Scientist: The target is a group-specific protein from Bacillus, possibly just one domain of it.

Target sequence: MISVKSYIKNDKIITSLDNIESNFLEYFIHFDNAKCLELVIDFDYMEGAIIINYYGNTILGFKELDMIDQLWSYFINAIEELFENQNDVSFDFPDQPLEVKMQVISQEQILLSIAGEKTCFNKDELLLTLLKGAENFFDILKECPDEYLVEQSNNELKRIEKLLNKLNI

Starting minibinder: MVRLLVEVAASQFKSFTSRNPEAKELLERMEASDDDEEIKELIKEFVEVLEENKEEYGIENQKPFADMVN

Folding the sequences together gives this model.
Amino acid sequence: MISVKSYIKNDKIITSLDNIESNFLEYFIHFDNAKCLELVIDFDYMEGAIIINYYGNTILGFKELDMIDQLWSYFINAIEELFENQNDVSFDFPDQPLEVKMQVISQEQILLSIAGEKTCFNKDELLLTLLKGAENFFDILKECPDEYLVEQSNNELKRIEKLLNKLNI
Amino acid sequence: MVRLLVEVAASQFKSFTSRNPEAKELLERMEASDDDEEIKELIKEFVEVLEENKEEYGIENQKPFADMVN
Repeated sequence: MISVKSYIKNDKIITSLDNIESNFLEYFIHFDNAKCLELVIDFDYMEGAIIINYYGNTILGFKELDMIDQLWSYFINAIEELFENQNDVSFDFPDQPLEVKMQVISQEQILLSIAGEKTCFNKDELLLTLLKGAENFFDILKECPDEYLVEQSNNELKRIEKLLNKLNI
Repeated sequence: MVRLLVEVAASQFKSFTSRNPEAKELLERMEASDDDEEIKELIKEFVEVLEENKEEYGIENQKPFADMVN
């Protein structure tokens, strides 16, 4: 089972990432409803983490915090490229040289690589879970007071809907 | 393709191979080999070890990898 969750960073300064996976509640808020928007420090600088777990194994964790709205947009871009005749797509995180790579192996298998650490997934299961995670994130963000982010969120949701239709789910 | 399978085995099942000596030995042998046919056989043995241990060690994420080998 693949699980994807979005967290946003609070205003506390992280001085060490060594124990972040066990003490993340000190720094992060689960971005699961529109009330979370009241806790956003700066809509122009939304730090957060996309948490990907695969049967209890962490694929992407709190150490990989970055500009979460841009990071979700980059994931959507990569998935679009996979549907546009690319079997091998990659991007770096917005603010760090952390490479994400997706390699379609067959109709049923895809490799997700995070900083070179490779994991084999069922293709449709991974893509669906990522797209639903992005959908949940932008469904919340579209309610924010920042007109630019509302427009961005609505545009991302349209892209996600088209991609979900291509998965025939 | 053979070398990609070795890379995936090494990264995806790192926790399991650190705890299972048979799996660790198989991984070390496939990483050291330069004979693709030997590596294919070692990978098949590795998949068998994963299947035998999946419930005890909670390795339920092995199926897509096992299918890629076949």

All the structures and binding effects here come from computation, not measurement.

In the first variant, the binder's Met68, on helix 4, starts out against the target's Ile105, Leu111 and Cys120. How's binding affected by M68F?

Colleague: Very positively, by prediction, so this becomes the reference. Phe68 keeps the target's Ile105 and trades Leu111 and Cys120 for Ser106 and Gln109. Elsewhere, the binder's Leu4, Glu7 and Phe65 gain contact with the target's Gln103, Lys118 and Cys120, respectively. A broad, rigid ring probably covers this patch better than a flexible methionine.

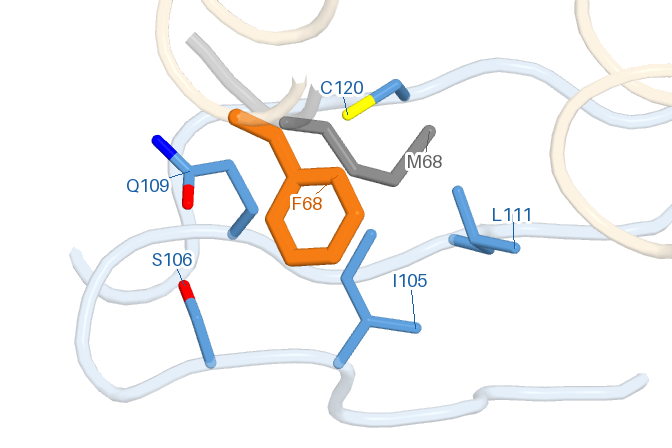
M68F beside target Ile105, Ser106, Gln109, Leu111 and Cys120, with the old side chain gray, the new one orange and target residues blue. The close-ups each come from a single predicted structure, whose polar contacts are dashed; a bond that most other predictions lack is treated as absent in the text.

Scientist: With that ring resting on the target's Ile105, Ser106 and Gln109, is F68L an upgrade?

Colleague: No, a predicted downgrade. Leu68 reaches Ile105 and Gln109 but misses Ser106, while the binder's Leu4 and Phe65 lose target Gln103 and Cys120. Leucine is hydrophobic too, but seems too small to do the same job.

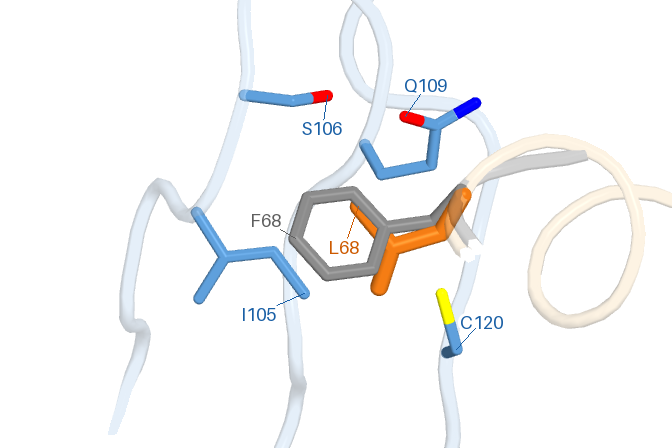
F68L with target Ile105, Ser106, Gln109 and Cys120.

Scientist: On binder helix 1, Ser11 touches the target's Glu117 and hydrogen-bonds to the backbone of Lys118. Does the S11E variant hold on more tightly?

Colleague: Seemingly not; its predicted grip loosens sharply, and it has no reliable placement on the target. Glutamate is probably too long for serine's hydrogen bond, and would bring a negative charge close to Glu117.

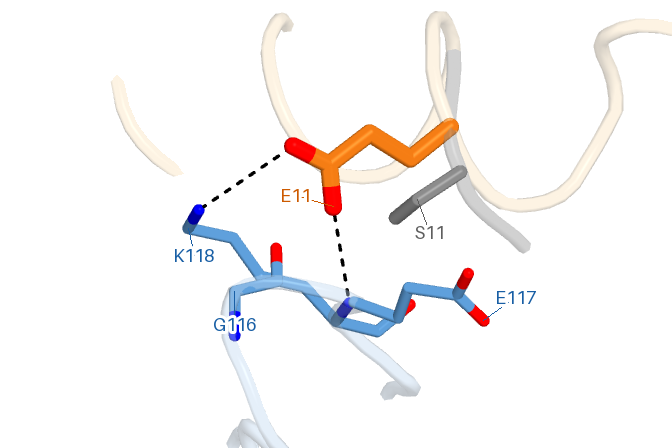
S11E near target Gly116, Glu117 and Lys118.

Scientist: Val8, on the same helix, sits against the target's Leu111 and Lys118. Classify the effect of V8F on binding as increased, decreased or unchanged.

Colleague: Greatly decreased, in the prediction, with no convincing bound arrangement. Valine fits between the helix and the target's strands, where a ring may push the surfaces apart.

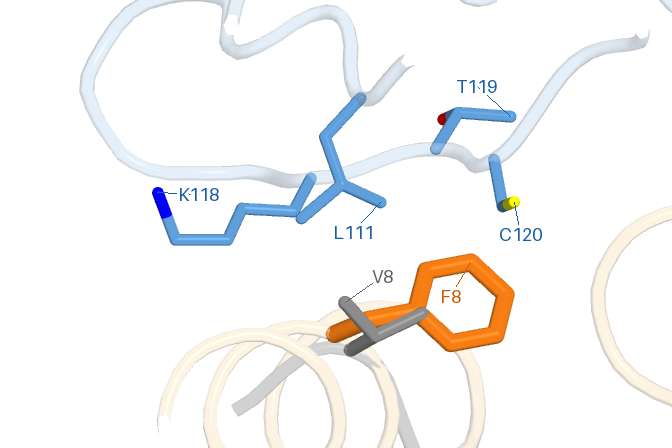
V8F among target Leu111, Lys118, Thr119 and Cys120.

Scientist: The binder's loop residue Asn61 meets the target's Tyr54 and Tyr55, and its Asp67, on helix 4, only grazes target Gln109. How would N61H with D67S change the interaction?

Colleague: It's predicted to weaken it greatly, leaving the binder's position uncertain. Histidine could crowd the tyrosines, and serine generally supports helices poorly, but the two effects can't be separated.

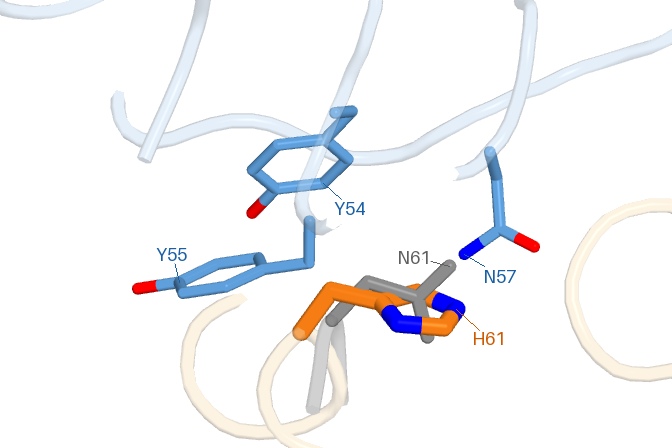
N61H with target Tyr54, Tyr55 and Asn57.

Scientist: Next door in the binder's loop, Glu60 lies against the target's Tyr55. How's binding affected by E60Q?

Colleague: Very negatively, according to the prediction. Gln60 still touches Tyr55, but the binder's Leu4 and Val8 lose target Lys118, and its Phe65 loses Cys120. The local contacts don't explain why exchanging an acid for a similarly sized amide has such distant effects.

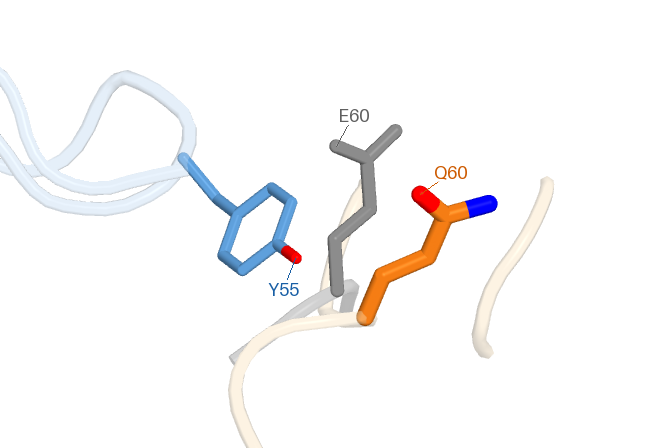
E60Q beside target Tyr55.

Scientist: The reference still has Phe68 across the target's Ile105, Ser106 and Gln109. Is F68I an upgrade?

Colleague: No, a large predicted downgrade. Ile68 misses Ser106, and the binder's Met1, Leu4 and Phe65 lose target Ile105, Gln103 and Cys120, respectively. Like leucine, it lacks the ring's reach, and branching close to the backbone may make it more awkward in this helix.

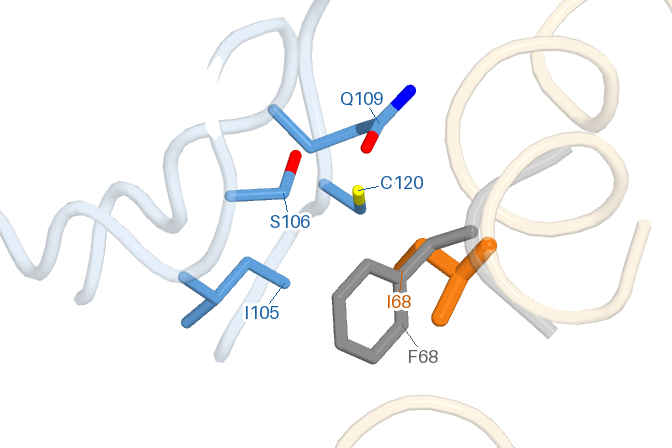
F68I with target Ile105, Ser106, Gln109 and Cys120.

Scientist: Met1, at the binder's tip, also touches the target's Ile105. Does the M1Y variant hold on more tightly?

Colleague: Seemingly not; its modelled grip loosens. Tyr1 keeps Ile105 and adds a hydrogen bond to the backbone of target Val104, but the salt bridge between binder Lys14 and target Glu117 disappears. The ring may shift helix 1, gaining at one end while paying more at the other.

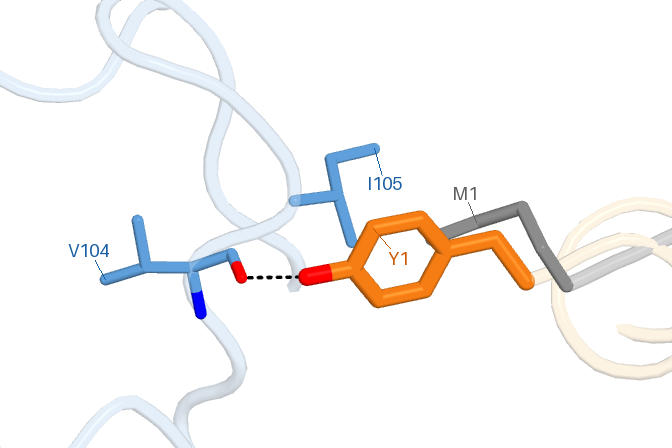
M1Y beside target Val104 and Ile105.

Scientist: In the reference, Lys14 has that bridge to the target's Glu117, and Phe68 covers target Ile105, Ser106 and Gln109. How would you classify binding after K14G with F68M?

Colleague: Predicted to be greatly decreased, with no dependable docking. Methionine was already the poorer choice at 68, yet the starting design did dock with it. This variant is just that design plus K14G, which suggests glycine does further harm, perhaps by removing the bridge and loosening the helix.

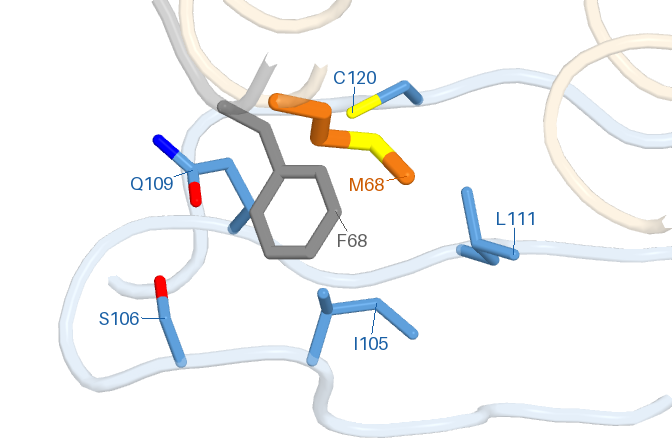
F68M with target Ile105, Ser106, Gln109, Leu111 and Cys120.

Scientist: Binder Ser11 touches target Glu117 and bonds to the Lys118 backbone, while binder Gln12 touches Thr119 and bonds to the Cys120 backbone. How would S11A with Q12L change the interaction?

Colleague: It's expected to weaken it severely, and no trustworthy complex emerges. Neither new side chain can hydrogen-bond, so the backbone of the target's strand may be left without partners. I can't apportion the loss between the swaps.

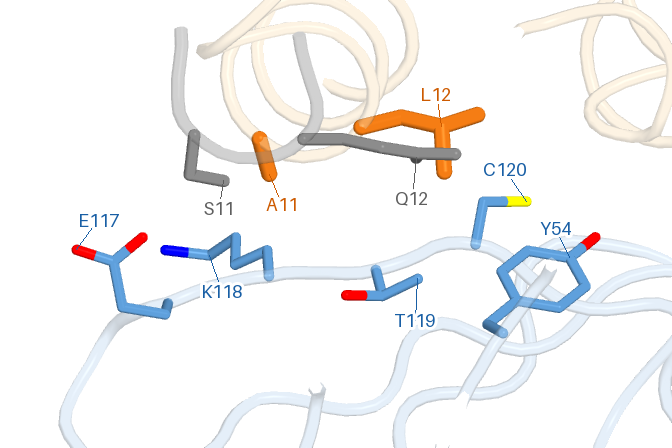
S11A and Q12L with target Tyr54, Glu117, Lys118, Thr119 and Cys120.

Scientist: Pro64, on binder helix 4, nestles against the target's Cys120 and Phe121. How's binding affected by P64K?

Colleague: Very negatively, the prediction says, and the binder finds no clear seat. Proline offers a compact nonpolar surface and restrains the backbone near the start of the helix. Long, charged lysine probably replaces neither function.

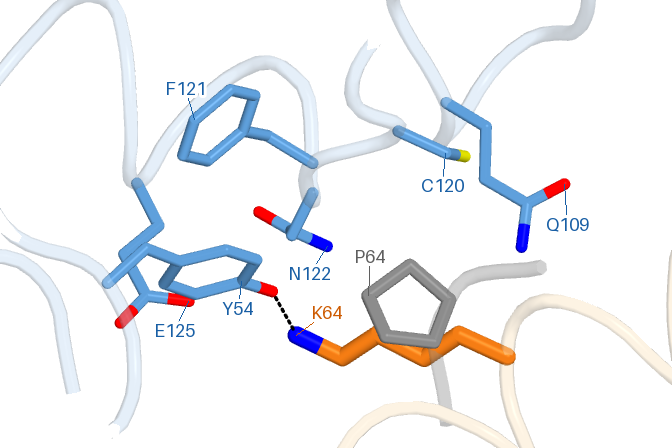
P64K with target Tyr54, Gln109, Cys120, Phe121, Asn122 and Glu125.

Scientist: Back to the binder's Gln12, which touches target Thr119 and hydrogen-bonds to the Cys120 backbone. Is Q12H an upgrade?

Colleague: No, a steep predicted downgrade, without a credible binding position. Histidine can form hydrogen bonds, but its stiff ring probably can't put a polar group where glutamine's amide goes.

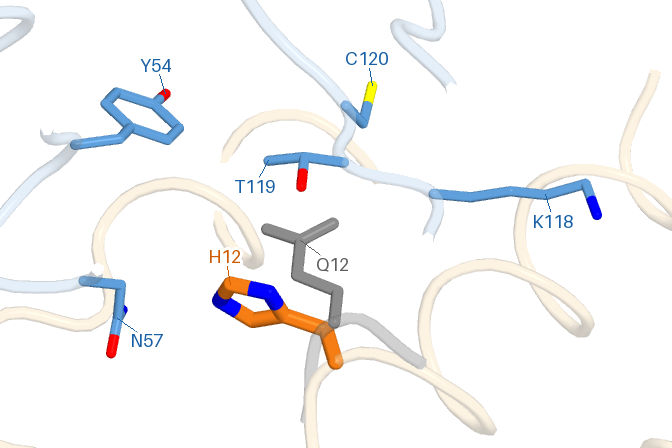
Q12H with target Tyr54, Asn57, Lys118, Thr119 and Cys120.

Scientist: Does the P64R variant hold on more tightly, with arginine replacing the proline that rests on target Cys120 and Phe121?

Colleague: Seemingly not; its predicted grip is far looser and its placement unresolved. As with lysine, a long, charged side chain appears ill suited to this close contact, even with the target's acidic Glu125 in the area.

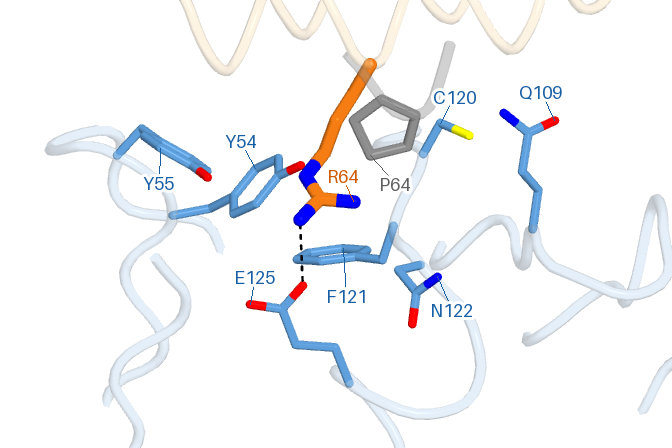
P64R with target Tyr54, Tyr55, Gln109, Cys120, Phe121, Asn122 and Glu125.

Scientist: The binder's Glu60 still lies against target Tyr55. Classify the effect of E60R on binding.

Colleague: Increased, as computed, and this is the new reference. Arg60 touches the same tyrosine, so the contacts alone don't explain the gain. Its flat, positive tip may interact favorably with the aromatic ring. Merely dropping the negative charge seems insufficient, since glutamine fared so poorly.

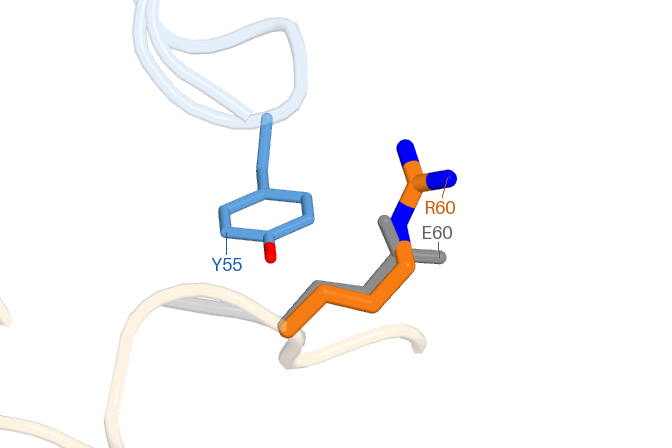
E60R beside target Tyr55.

Scientist: In this reference, Gln12 meets target Thr119 and the Cys120 backbone, and Phe68 meets Ile105, Ser106 and Gln109. How would Q12N with F68L change the interaction?

Colleague: It's predicted to weaken it a great deal, with no settled bound position. F68L alone cost less on the earlier reference and still docked, so Q12N probably contributes. Asparagine keeps the amide but is a carbon shorter, and may fall short of the target's backbone.

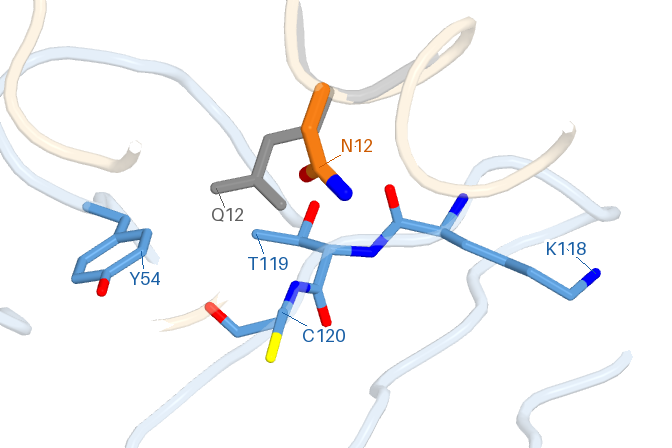
Q12N, with the variant laid onto the earlier design's pose, near target Tyr54, Lys118, Thr119 and Cys120.

Scientist: Ile43, on binder helix 3, has no lasting contact with the target, while binder Asn61 touches target Tyr54 and Tyr55. How's binding affected by I43L with N61D?

Colleague: Positively, in the prediction, and both swaps join the reference. Leu43 likewise makes no consistent contact, and Asp61 keeps both tyrosines. Aspartate preserves asparagine's shape while adding charge, and leucine might settle the binder's own fold. The contacts don't reveal which swap helps.

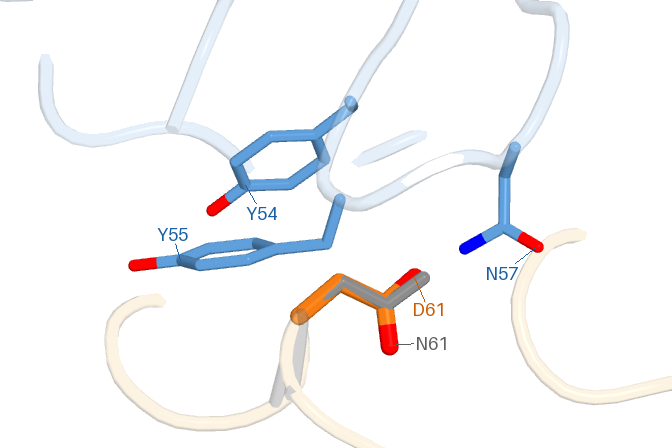
N61D with target Tyr54, Tyr55 and Asn57.

Scientist: Binder Val8 rests on target Leu111 and Lys118, and binder Asp67 just brushes Gln109. Is V8I with D67T an upgrade?

Colleague: No, a major predicted downgrade, with no reliable fit. Even one extra carbon may crowd position 8, which would agree with the phenylalanine result. But threonine could disturb helix 4, and the other variant that changed Asp67 also fared badly, so either swap might be responsible.

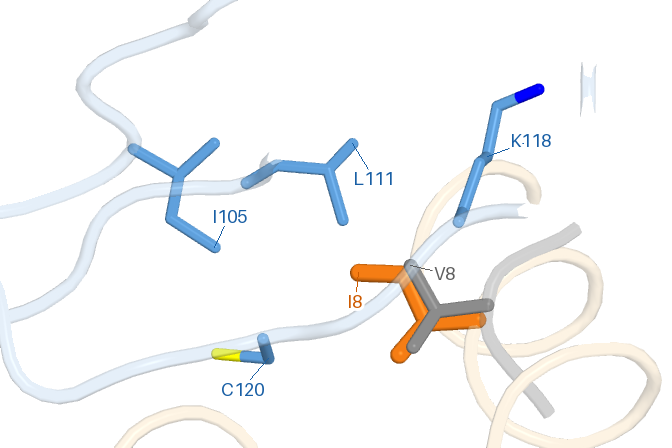
V8I with target Ile105, Leu111, Lys118 and Cys120.

Scientist: Which design comes out best overall?

Colleague: The one carrying M68F, E60R, I43L and N61D. It's predicted to bind far better than the starting design, with a confidently modelled interface.

Final sequence: MVRLLVEVAASQFKSFTSRNPEAKELLERMEASDDDEEIKELLKEFVEVLEENKEEYGIRDQKPFADFVN

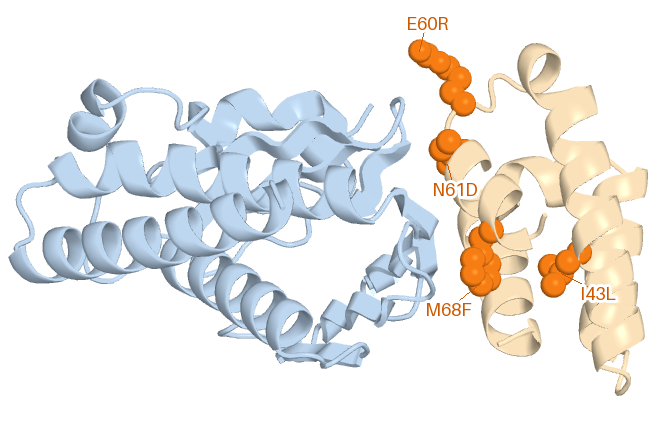
The whole final complex, with the target pale blue, the binder pale orange and side chains that differ from the start as orange spheres.

Scientist: So what does this target want from a binder?

Colleague: Along binder helix 1, the predictions favor nonpolar Leu4 and compact Val8 against the target's Leu111 and Lys118. They favor small, polar Ser11 and the longer amide of Gln12 for hydrogen bonds to the backbone of target Lys118 and Cys120. Beside these, the binder's Glu7 and Lys14 pair with the opposite charges of target Lys118 and Glu117.

On helix 4, they favor compact Pro64 against the target's Cys120, Phe121 and Asn122, Phe65 on Cys120, and an aromatic Phe68 across Ile105, Ser106 and Gln109. In the binder's loop, they favor arginine at 60 against target Tyr55, and aspartate at 61 against Tyr54 and Tyr55, though its support comes only together with Leu43.

They argue against extra bulk at binder positions 1 and 8, an acid at 11, altered reach at 12, glycine at 14, glutamine at 60, long positive side chains at 64, and aliphatic replacements for the ring at 68.